Q: The target is the small subunit of exodeoxyribonuclease 7 from Pseudomonadota: MSEQSEAIAQMSFEAALKRLEEIVRKLESGEAPLDESIELYEEGERLKQQCEARLKAAQARIEKIQIGRDGQPAGTVPFDGE

The starting binder is an antibody Fv: VH: QVQLQESGPGLVKPSETLSLTCTVSGFSITFYALHWVRQAPGKGLEWLGVIYLGLGTVYNTPFTSRLTISVDTSKNQFSLKLSSVTAADTAVYYCARRSFFVLAHWGQGTLVTVSS VL: EIVLTQSPDFQSVTPKEKVTITCRASQSVGTNLHWYQQKPDQSPKLLIKHASTLESGIPSRFSGSGSGTDFTLTINSLEAEDAATYYCQQNDSVPYTFGQGTKLEIK

Co-folded model of the target and the binder:
């Protein structure tokens, strides 16, 4: 799994979610062999954590924008690149 | 059931590109990590890299500028290209598939000799 | 890069004897250490995964132990067919690496 950790950590929310949905469909099909299912389940857990991390980061940026609009000098917080 | 088979030219000239294909059967390559490993004559095993469709490739450090691993899902094949070869690249080349996080399924290997 | 050092490099053994092969990692690999058998002109064959788990279809005379940096492959009551080269391999970190190999011969 070490070969996948950096790739997942670099994924955008949208890319991670899309990959997670593919994994879920494969697992739900009931067609994956046991070895594939165990590996896909572990990958899915890491993708879920990445989705959560990206969502939390986006929520934090939204709060900064709202604070700026509520009576402080106008400014936008740059959106982190993906 | 699960089978991997390497194919390609057994002889490659120095400075040219070594190109191999691994044809697989008994599984679809879409959800499996697929590896290349080589073994110079009389020597030990050397990991070259991995491709996992959807997440990309990882190469062993000495090969990052010369090695390309790719997939053809329509043919259920993955391949290796190693550019600018020298005699040091003479080896038996193996393709392998991960199972339960470990390289459990190996091809028979194919000897590639780099010689004028 | 994690270097795996096996000992011994070579051993000549009488059938039915117990054989012990060691693998030492240059840094901890947890239990991400695996053992392969390779006979002449054949591909490697997985014997032990995750330090101590016997691969399906492998005879019970093979066993593995260890964690961290020190690992052992044991063959209880060696058979003639066990003459081969044995490799340890780690997949704890990239690049994946193999030990230099231990060649067993039958007297």
């Amino acid at each position: 799994m070490s070969e996948q950790s950096e790739a997942i950590a670099q994924m955008s929310f949208e890319a991670a979610l899309k990959r997670l949905e593919e994994i879920v469909r494969k697992l739900e099909s009931g067609e994956a062999p046991l070895d594939e299912s165990i590996e896909l389940y572990e990958e899915g857990e890491r993708l879920k954590q990445q989705c959560e991390a990206r969502l939390k980061a986006a929520q934090a940026r939204i709060e900064k924008i709202q604070i700026g609009r509520d009576g402080q000098p106008a400014g936008t917080v740059p959106f982190d690149g993906e | 059931q699960v089978q991997l088979q390497e194919s390609g030219p057994g002889l490659v000239k120095p400075s040219e590109t070594l190109s191999l294909t691994c044809t697989v059967s008994g599984f679809s390559i879409t959800f499996y990590a697929l590896h290349w490993v080589r073994q110079a004559p009389g020597k030990g095993l050397e990991w070259l890299g991995v491709i996992y469709l959807g997440l990309g490739t990882v190469y062993n450090t000495p090969f990052t500028s010369r090695l390309t691993i790719s997939v053809d899902t329509s043919k259920n094949q993955f391949s290796l290209k190693l550019s600018s070869v020298t005699a040091a690249d003479t080896a038996v080349y193996y393709c392998a598939r991960r199972s339960f996080f470990v390289l459990a399924h190996w091809g028979q290997g194919t000897l590639v000799t780099v010689s004028s | 890069e994690i270097v795996l050092t096996q000992s011994p490099d070579f051993q000549s053994v009488t059938p039915k004897e117990k054989v012990t092969i060691t693998c030492r990692a240059s840094q901890s690999v947890g239990t991400n250490l695996h053992w392969y058998q390779q006979k002449p002109d054949q591909s490697p064959k997985l014997l032990i995964k995750h330090a101590s788990t016997l691969e399906s279809g492998i005879p019970s005379r093979f066993s593995g132990s260890g964690s961290g940096t020190d690992f052992t492959l044991t063959i209880n009551s060696l058979e003639a067919e066990d003459a081969a080269t044995y490799y340890c391999q780690q997949n704890d970190s990239v690049p994946y690496t193999f030990g230099q190999g231990t060649k067993l011969e039958i007297k």

Where do they meet?

A: On a largely helical, acidic surface comprising the target's N-terminal residues, a patch around Arg19, and the stretch from Asp35 to Glu43. Nothing here is measured in a lab; structures and outcomes alike are computed predictions. H: and L: mark the binder's heavy and light chains, target residues have no prefix, and numbering is sequential along each chain. Each mutant is compared with the reference, the best design so far.

Q: H:Tyr32 in CDR-H1 rests against Glu36, and H:Leu55 in CDR-H2 against Gln4, Ile8 and Met11. Would H:Tyr32His with H:Leu55Val hurt binding?

A: No, the pair is predicted to help, and this mutant becomes the reference. H:His32 adds a hydrogen bond to Glu36, while H:Val55 lies against Ala7, Ile8 and Arg19. L:Ser93 gains a backbone hydrogen bond with Ser2, and H:Phe31 loses touch with Glu36. Histidine may suit its acidic neighbour, but neither edit can be credited alone.

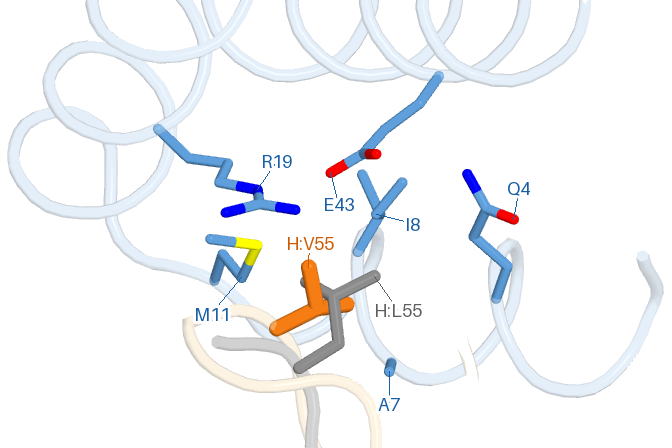
H:Leu55Val near target Gln4, Ala7, Ile8, Met11 and Arg19, with the old side chain gray, the new one orange and target residues blue. Throughout, dashed lines are the polar contacts of just the one model drawn; only those that persist from model to model count as bonds in the text.

Q: H:Thr30 in CDR-H1 makes a backbone hydrogen bond with Arg19. Does the H:Thr30Asp mutant bind less well than the reference?

A: No, it is predicted to bind about as well, so the reference stays. The bond persists, probably because it does not depend on the side chain, and no salt bridge with Arg19 appears.

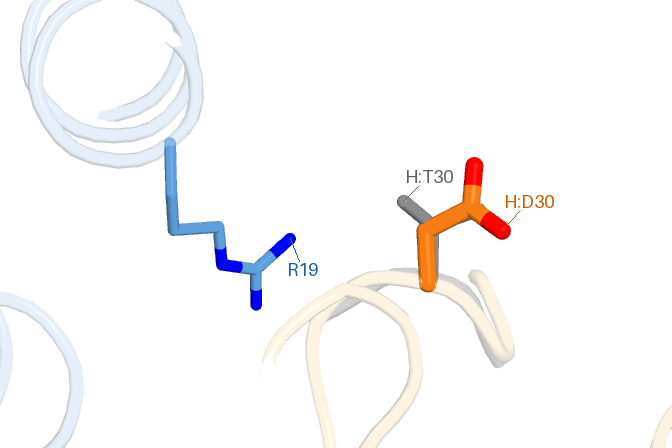
H:Thr30Asp beside target Arg19.

Q: H:Val55 touches Ala7, Ile8 and Arg19. H:Arg98 in CDR-H3 forms salt bridges with Glu3 and Glu39 and a hydrogen bond with Gln4. Tighter or looser after H:Val55Tyr with H:Arg98Asn?

A: Far looser in the prediction, with no reliable placement on the target, so neither edit is kept. Losing the positive charge between two glutamates is a plausible cause, though the bulky tyrosine could also contribute.

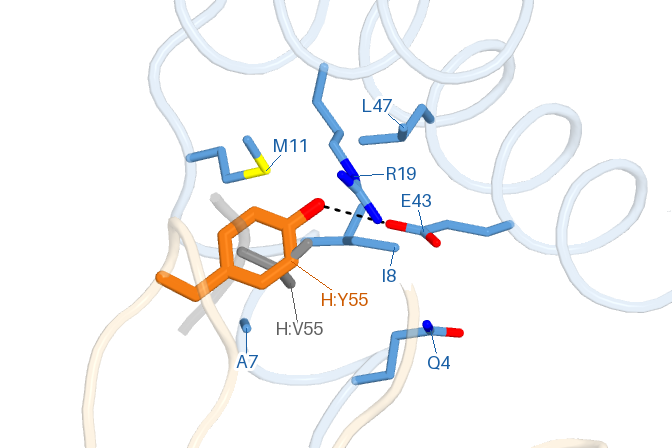
H:Val55Tyr among target Ala7, Ile8, Met11, Arg19 and Glu43.

Q: H:Tyr52 in CDR-H2 contacts Gln4 and Glu43, hydrogen bonding to the latter. Does H:Tyr52Ile raise, lower or preserve binding?

A: It raises predicted binding and joins the reference. H:Ile52 keeps the Gln4 contact and gives up Glu43. A compact aliphatic side chain may fit more easily here, but the contacts alone do not explain the gain.

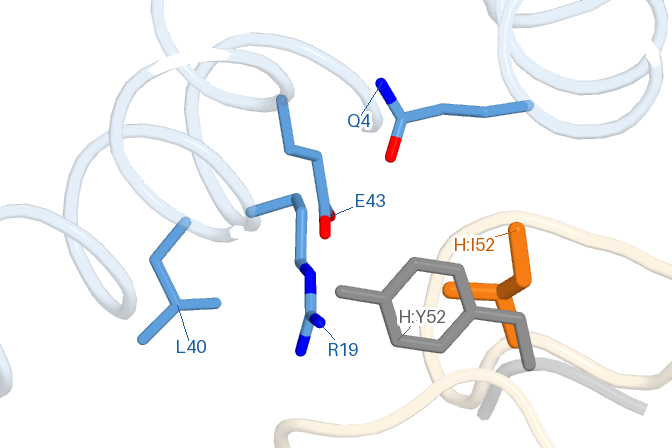
H:Tyr52Ile with target Gln4, Arg19, Leu40 and Glu43.

Q: H:Val102 in CDR-H3 only grazes Glu39. Would H:Val102Ala make the binder better?

A: Probably not; it looks far worse, with no dependable model of the complex, and the valine stays. So slight a contact does not account for that. The valine may instead support the shape of the loop, which alanine could be too small to do.

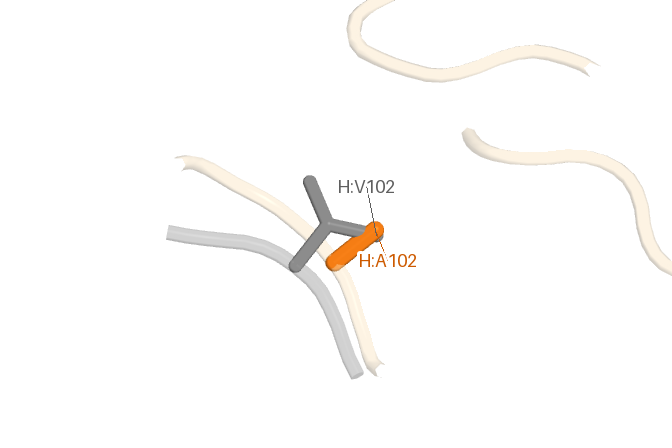
H:Val102Ala, overlaid on the reference's pose.

Q: L:Val94 in CDR-L3 sits against Ser2 and Glu3, with a backbone hydrogen bond to Ser2. Would L:Val94His hurt how the binder sticks?

A: Yes, it is predicted to hurt badly, and it is dropped. The binding arrangement becomes too uncertain to read contacts from. An imidazole ring may be too large this close to the target's N-terminus.

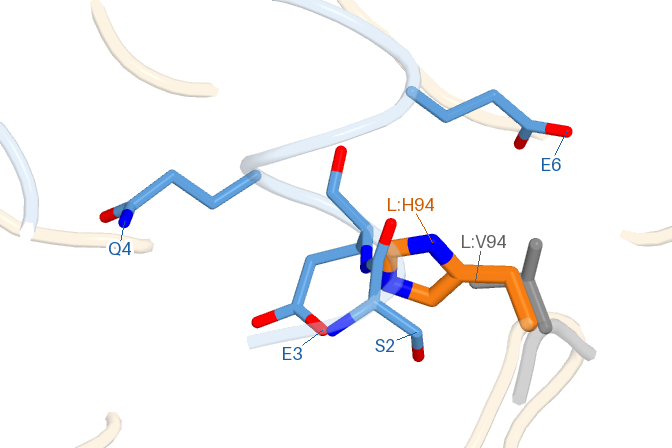
L:Val94His on the reference's pose, near target Ser2, Glu3, Gln4 and Glu6.

Q: At that same valine beside Ser2 and Glu3, does L:Val94Thr bind less well than the reference?

A: No, about as well by prediction, so the reference is unchanged. L:Thr94 keeps the valine's contacts and adds a hydrogen bond to Glu6, while a backbone bond with Ser2 shifts from L:Asn91 to L:Asp92. Threonine shares valine's small, branched shape, which suggests that shape matters more here than polarity.

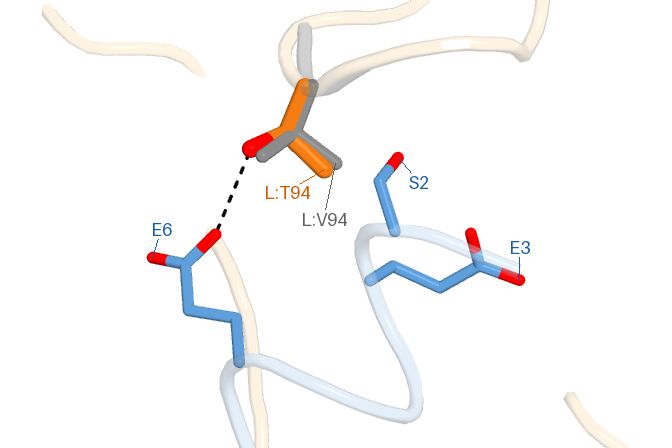
L:Val94Thr with target Ser2, Glu3 and Glu6.

Q: H:Ser99 in CDR-H3 hydrogen bonds to Asp35. Tighter or looser after H:Ser99Asn?

A: Much looser, as modelled, so serine stays. H:Asn99 touches Asp35 without bonding to it. H:His32 also loses its hydrogen bond to Glu36 and H:Phe100 its contact with Leu34, although H:Arg98 gains a bond to Gln4. The larger amide seems to unsettle its neighbours' fit along this helix.

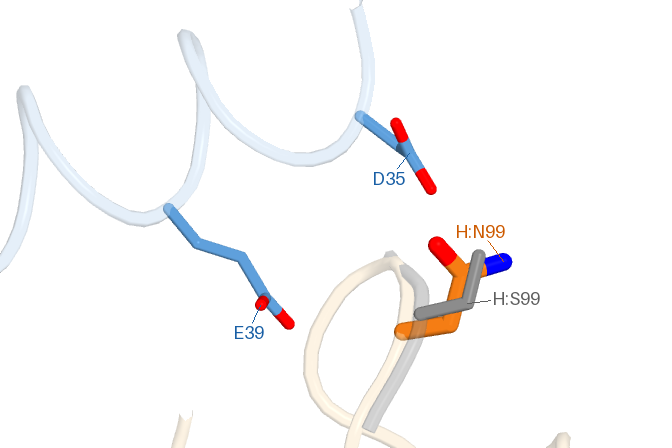
H:Ser99Asn beside target Asp35 and Glu39.

Q: H:Val58 in CDR-H2 leans on Glu3. Does H:Val58His raise, lower or preserve binding?

A: It lowers predicted binding sharply and is not kept. No trustworthy bound structure emerges. Glu3 is also surrounded by H:Val50, H:Arg98, L:Val94 and L:Tyr96, so a compact nonpolar side chain may be what best completes that enclosure.

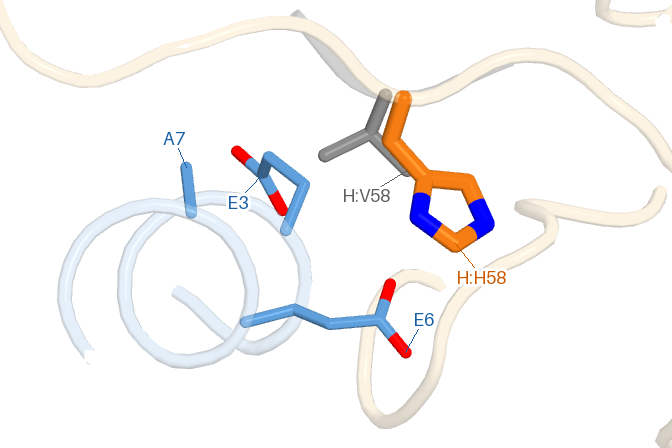
H:Val58His on the reference's pose, near target Glu3, Glu6 and Ala7.

Q: H:Arg98 pairs with Glu3 and Glu39 and also lies along Glu39. Would H:Arg98Leu make the binder better?

A: Probably not; it looks far worse, and the prediction cannot place the binder with confidence. Leucine offers hydrocarbon but no charge, so the likely cost is the loss of the salt bridges. This edit stands alone, which ties the effect to the arginine, and the reference keeps it.

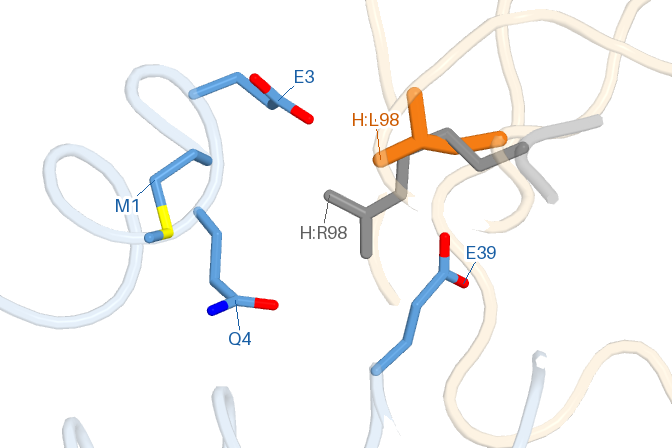
H:Arg98Leu on the reference's pose, among target Met1, Glu3, Gln4 and Glu39.

Q: H:Phe31 in CDR-H1 touches Lys26 and Leu40, and H:Val55 now meets Ala7, Ile8, Met11 and Arg19. Would H:Phe31Tyr with H:Val55Pro hurt?

A: No, no real effect is expected, and neither is carried forward. H:Tyr31 keeps the ring's contacts and adds Glu36, H:Pro55 covers the same patch as valine, and L:Asn91 loses its backbone bond with Ser2. Both edits roughly conserve size, which may be why the pair is tolerated.

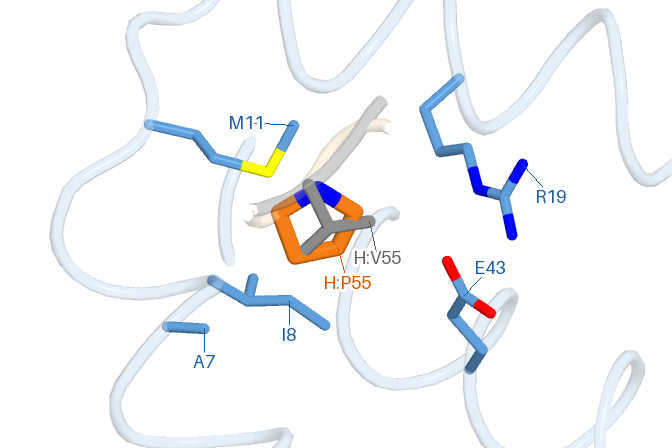
H:Val55Pro among target Ala7, Ile8, Met11 and Arg19.

Q: H:Val58 and, in CDR-L3, L:Tyr96 both touch Glu3, the tyrosine with a hydrogen bond. Does H:Val58Asn with L:Tyr96His bind less well than the reference?

A: Yes, far less well by prediction, and both are set aside. The complex is too uncertain to show new contacts. Each edit alters the pocket around Glu3, plausibly spoiling its fit, but their shares cannot be separated.

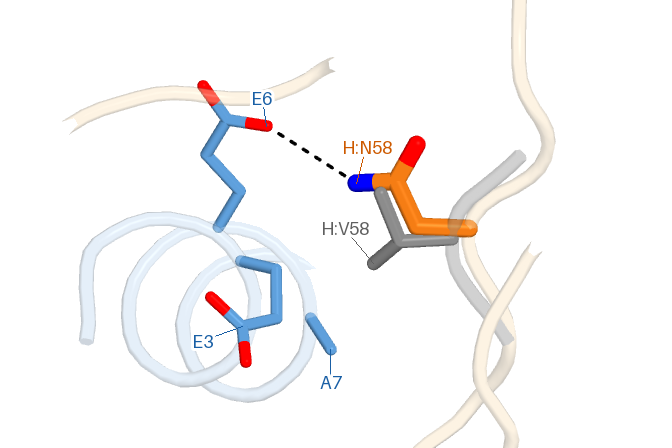
H:Val58Asn near target Glu3, Glu6 and Ala7.

Q: H:Gly54 in CDR-H2 just brushes Met11 and Arg19, while H:Arg98 bridges Glu3 and Glu39. Tighter or looser after H:Gly54Ser with H:Arg98Ser?

A: Much looser is the prediction, with no settled binding geometry, so the reference holds. Given the result for H:Arg98Leu, the missing arginine is the likelier cause, since serine has neither its reach nor its charge.

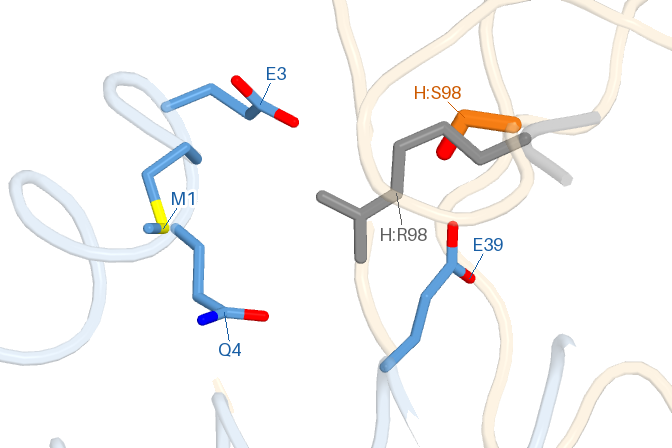
H:Arg98Ser on the reference's pose, with target Met1, Glu3, Gln4 and Glu39.

Q: H:Thr30 has its backbone bond with Arg19, and H:Gly54 its faint contact with Met11 and Arg19. Does H:Thr30Ser with H:Gly54Ser raise, lower or preserve binding?

A: It preserves computed binding, leaving the reference as it is. H:Ser30 keeps the backbone bond, and H:Ser54 only skims Met11, Arg19 and Glu22. Serine appears acceptable at H:54, which further implicates H:Arg98Ser in the previous mutant.

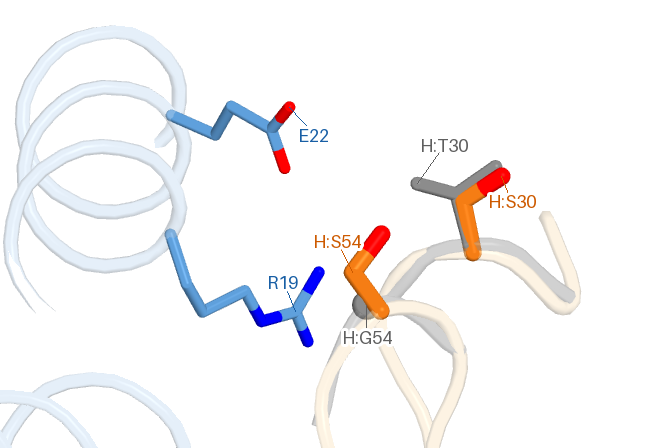
H:Gly54Ser and H:Thr30Ser near target Arg19 and Glu22.

Q: L:Ser93 in CDR-L3 makes only glancing contact with Ser2. Would L:Ser93Asp make the binder better?

A: Probably not; predicted binding looks unchanged, and the edit is not adopted. L:Asp93 remains at the fringe of Ser2, whose backbone bond with L:Asn91 passes to L:Asp92. This side chain is probably too peripheral for its charge to matter.

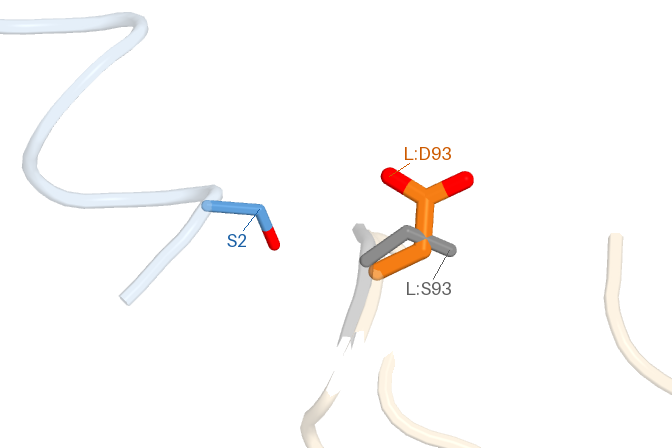
L:Ser93Asp beside target Ser2.

Q: H:Val55 covers Ala7, Ile8, Met11 and Arg19, and H:Arg98 pairs with Glu3 and Glu39. Would H:Val55Ala with H:Arg98Tyr hurt binding?

A: Yes, it is predicted to hurt greatly, leaving no credible complex, and neither edit is kept. Tyrosine is long but uncharged, so the result fits a need for positive charge at H:98. Any separate cost of the alanine is unknown.

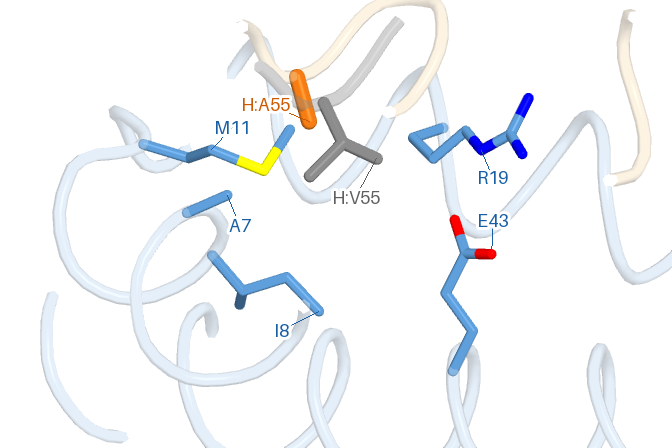
H:Val55Ala on the reference's pose, among target Ala7, Ile8, Met11 and Arg19.

Q: H:Leu53 in CDR-H2 has a backbone hydrogen bond with Arg19. H:Phe100 in CDR-H3 has one with Glu39 and lies against Leu34, Asp35 and Ile38. Does H:Leu53Pro with H:Phe100Leu bind less well than the reference?

A: No, it is predicted to bind better, and it becomes the reference. Both backbone bonds survive, and H:Leu100 touches Asp35 and Ile38 but not Leu34. H:Arg98 gains a hydrogen bond to Gln4, while Asp35 loses its salt bridge with H:Arg97 and its hydrogen bond with H:Ser99. Proline may stiffen CDR-H2, or leucine may seat CDR-H3 more comfortably; neither effect is isolated.

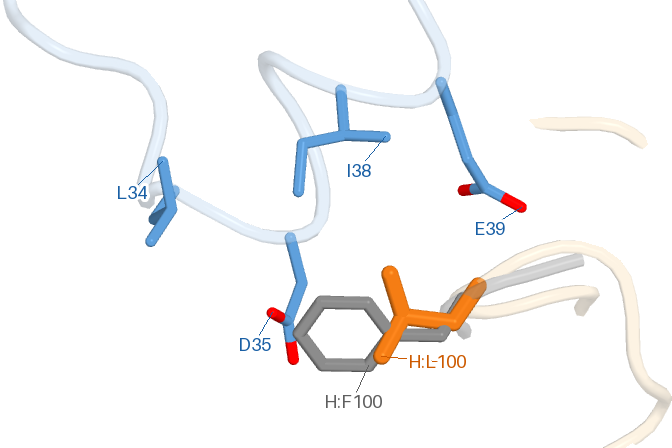
H:Phe100Leu with target Leu34, Asp35, Ile38 and Glu39.

Q: Which design comes out best overall?

A: That one, carrying H:Tyr32His, H:Tyr52Ile, H:Leu53Pro, H:Leu55Val and H:Phe100Leu. It is predicted to bind far better than the start, with a confidently modelled interface. Its sequence is: VH: QVQLQESGPGLVKPSETLSLTCTVSGFSITFHALHWVRQAPGKGLEWLGVIIPGVGTVYNTPFTSRLTISVDTSKNQFSLKLSSVTAADTAVYYCARRSLFVLAHWGQGTLVTVSS VL: EIVLTQSPDFQSVTPKEKVTITCRASQSVGTNLHWYQQKPDQSPKLLIKHASTLESGIPSRFSGSGSGTDFTLTINSLEAEDAATYYCQQNDSVPYTFGQGTKLEIK

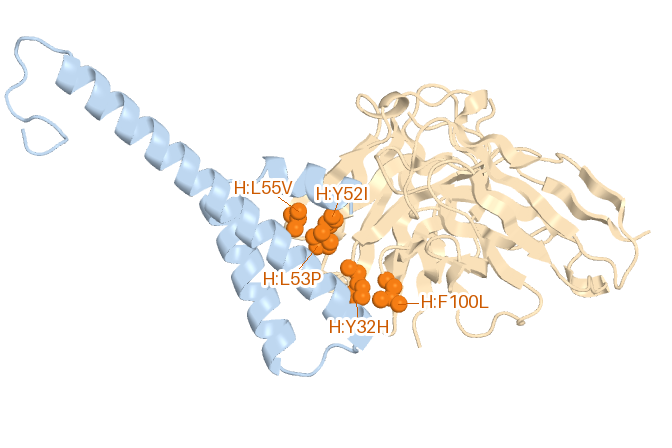
The whole final complex, target pale blue and binder pale orange, with side chains that differ from the start as orange spheres.

Q: So what does this target want from a binder?

A: The predictions favor arginine at H:98, between Glu3 and Glu39, and a close fit around Glu3: valine at H:58, valine or threonine at L:94, and probably tyrosine at L:96, which is changed only in a pair. CDR-H3 does best with serine at H:99 and valine at H:102. In the best design, H:Leu100 and H:Phe101 lay nonpolar side chains on Ile38 while their backbones bond to Glu39, and H:His32 hydrogen bonds to Glu36.

In CDR-H2, the predictions lean toward compact nonpolar residues: isoleucine at H:52 against Gln4 and, on the evidence of paired edits, proline at H:53 and valine or proline at H:55. H:30, H:31, H:54 and L:93 tolerate the modest changes tried. The predictions argue against replacing H:Arg98 with a neutral residue, putting histidine at H:58 or L:94, enlarging H:Ser99 to asparagine, or trimming H:Val102, however little it touches the target.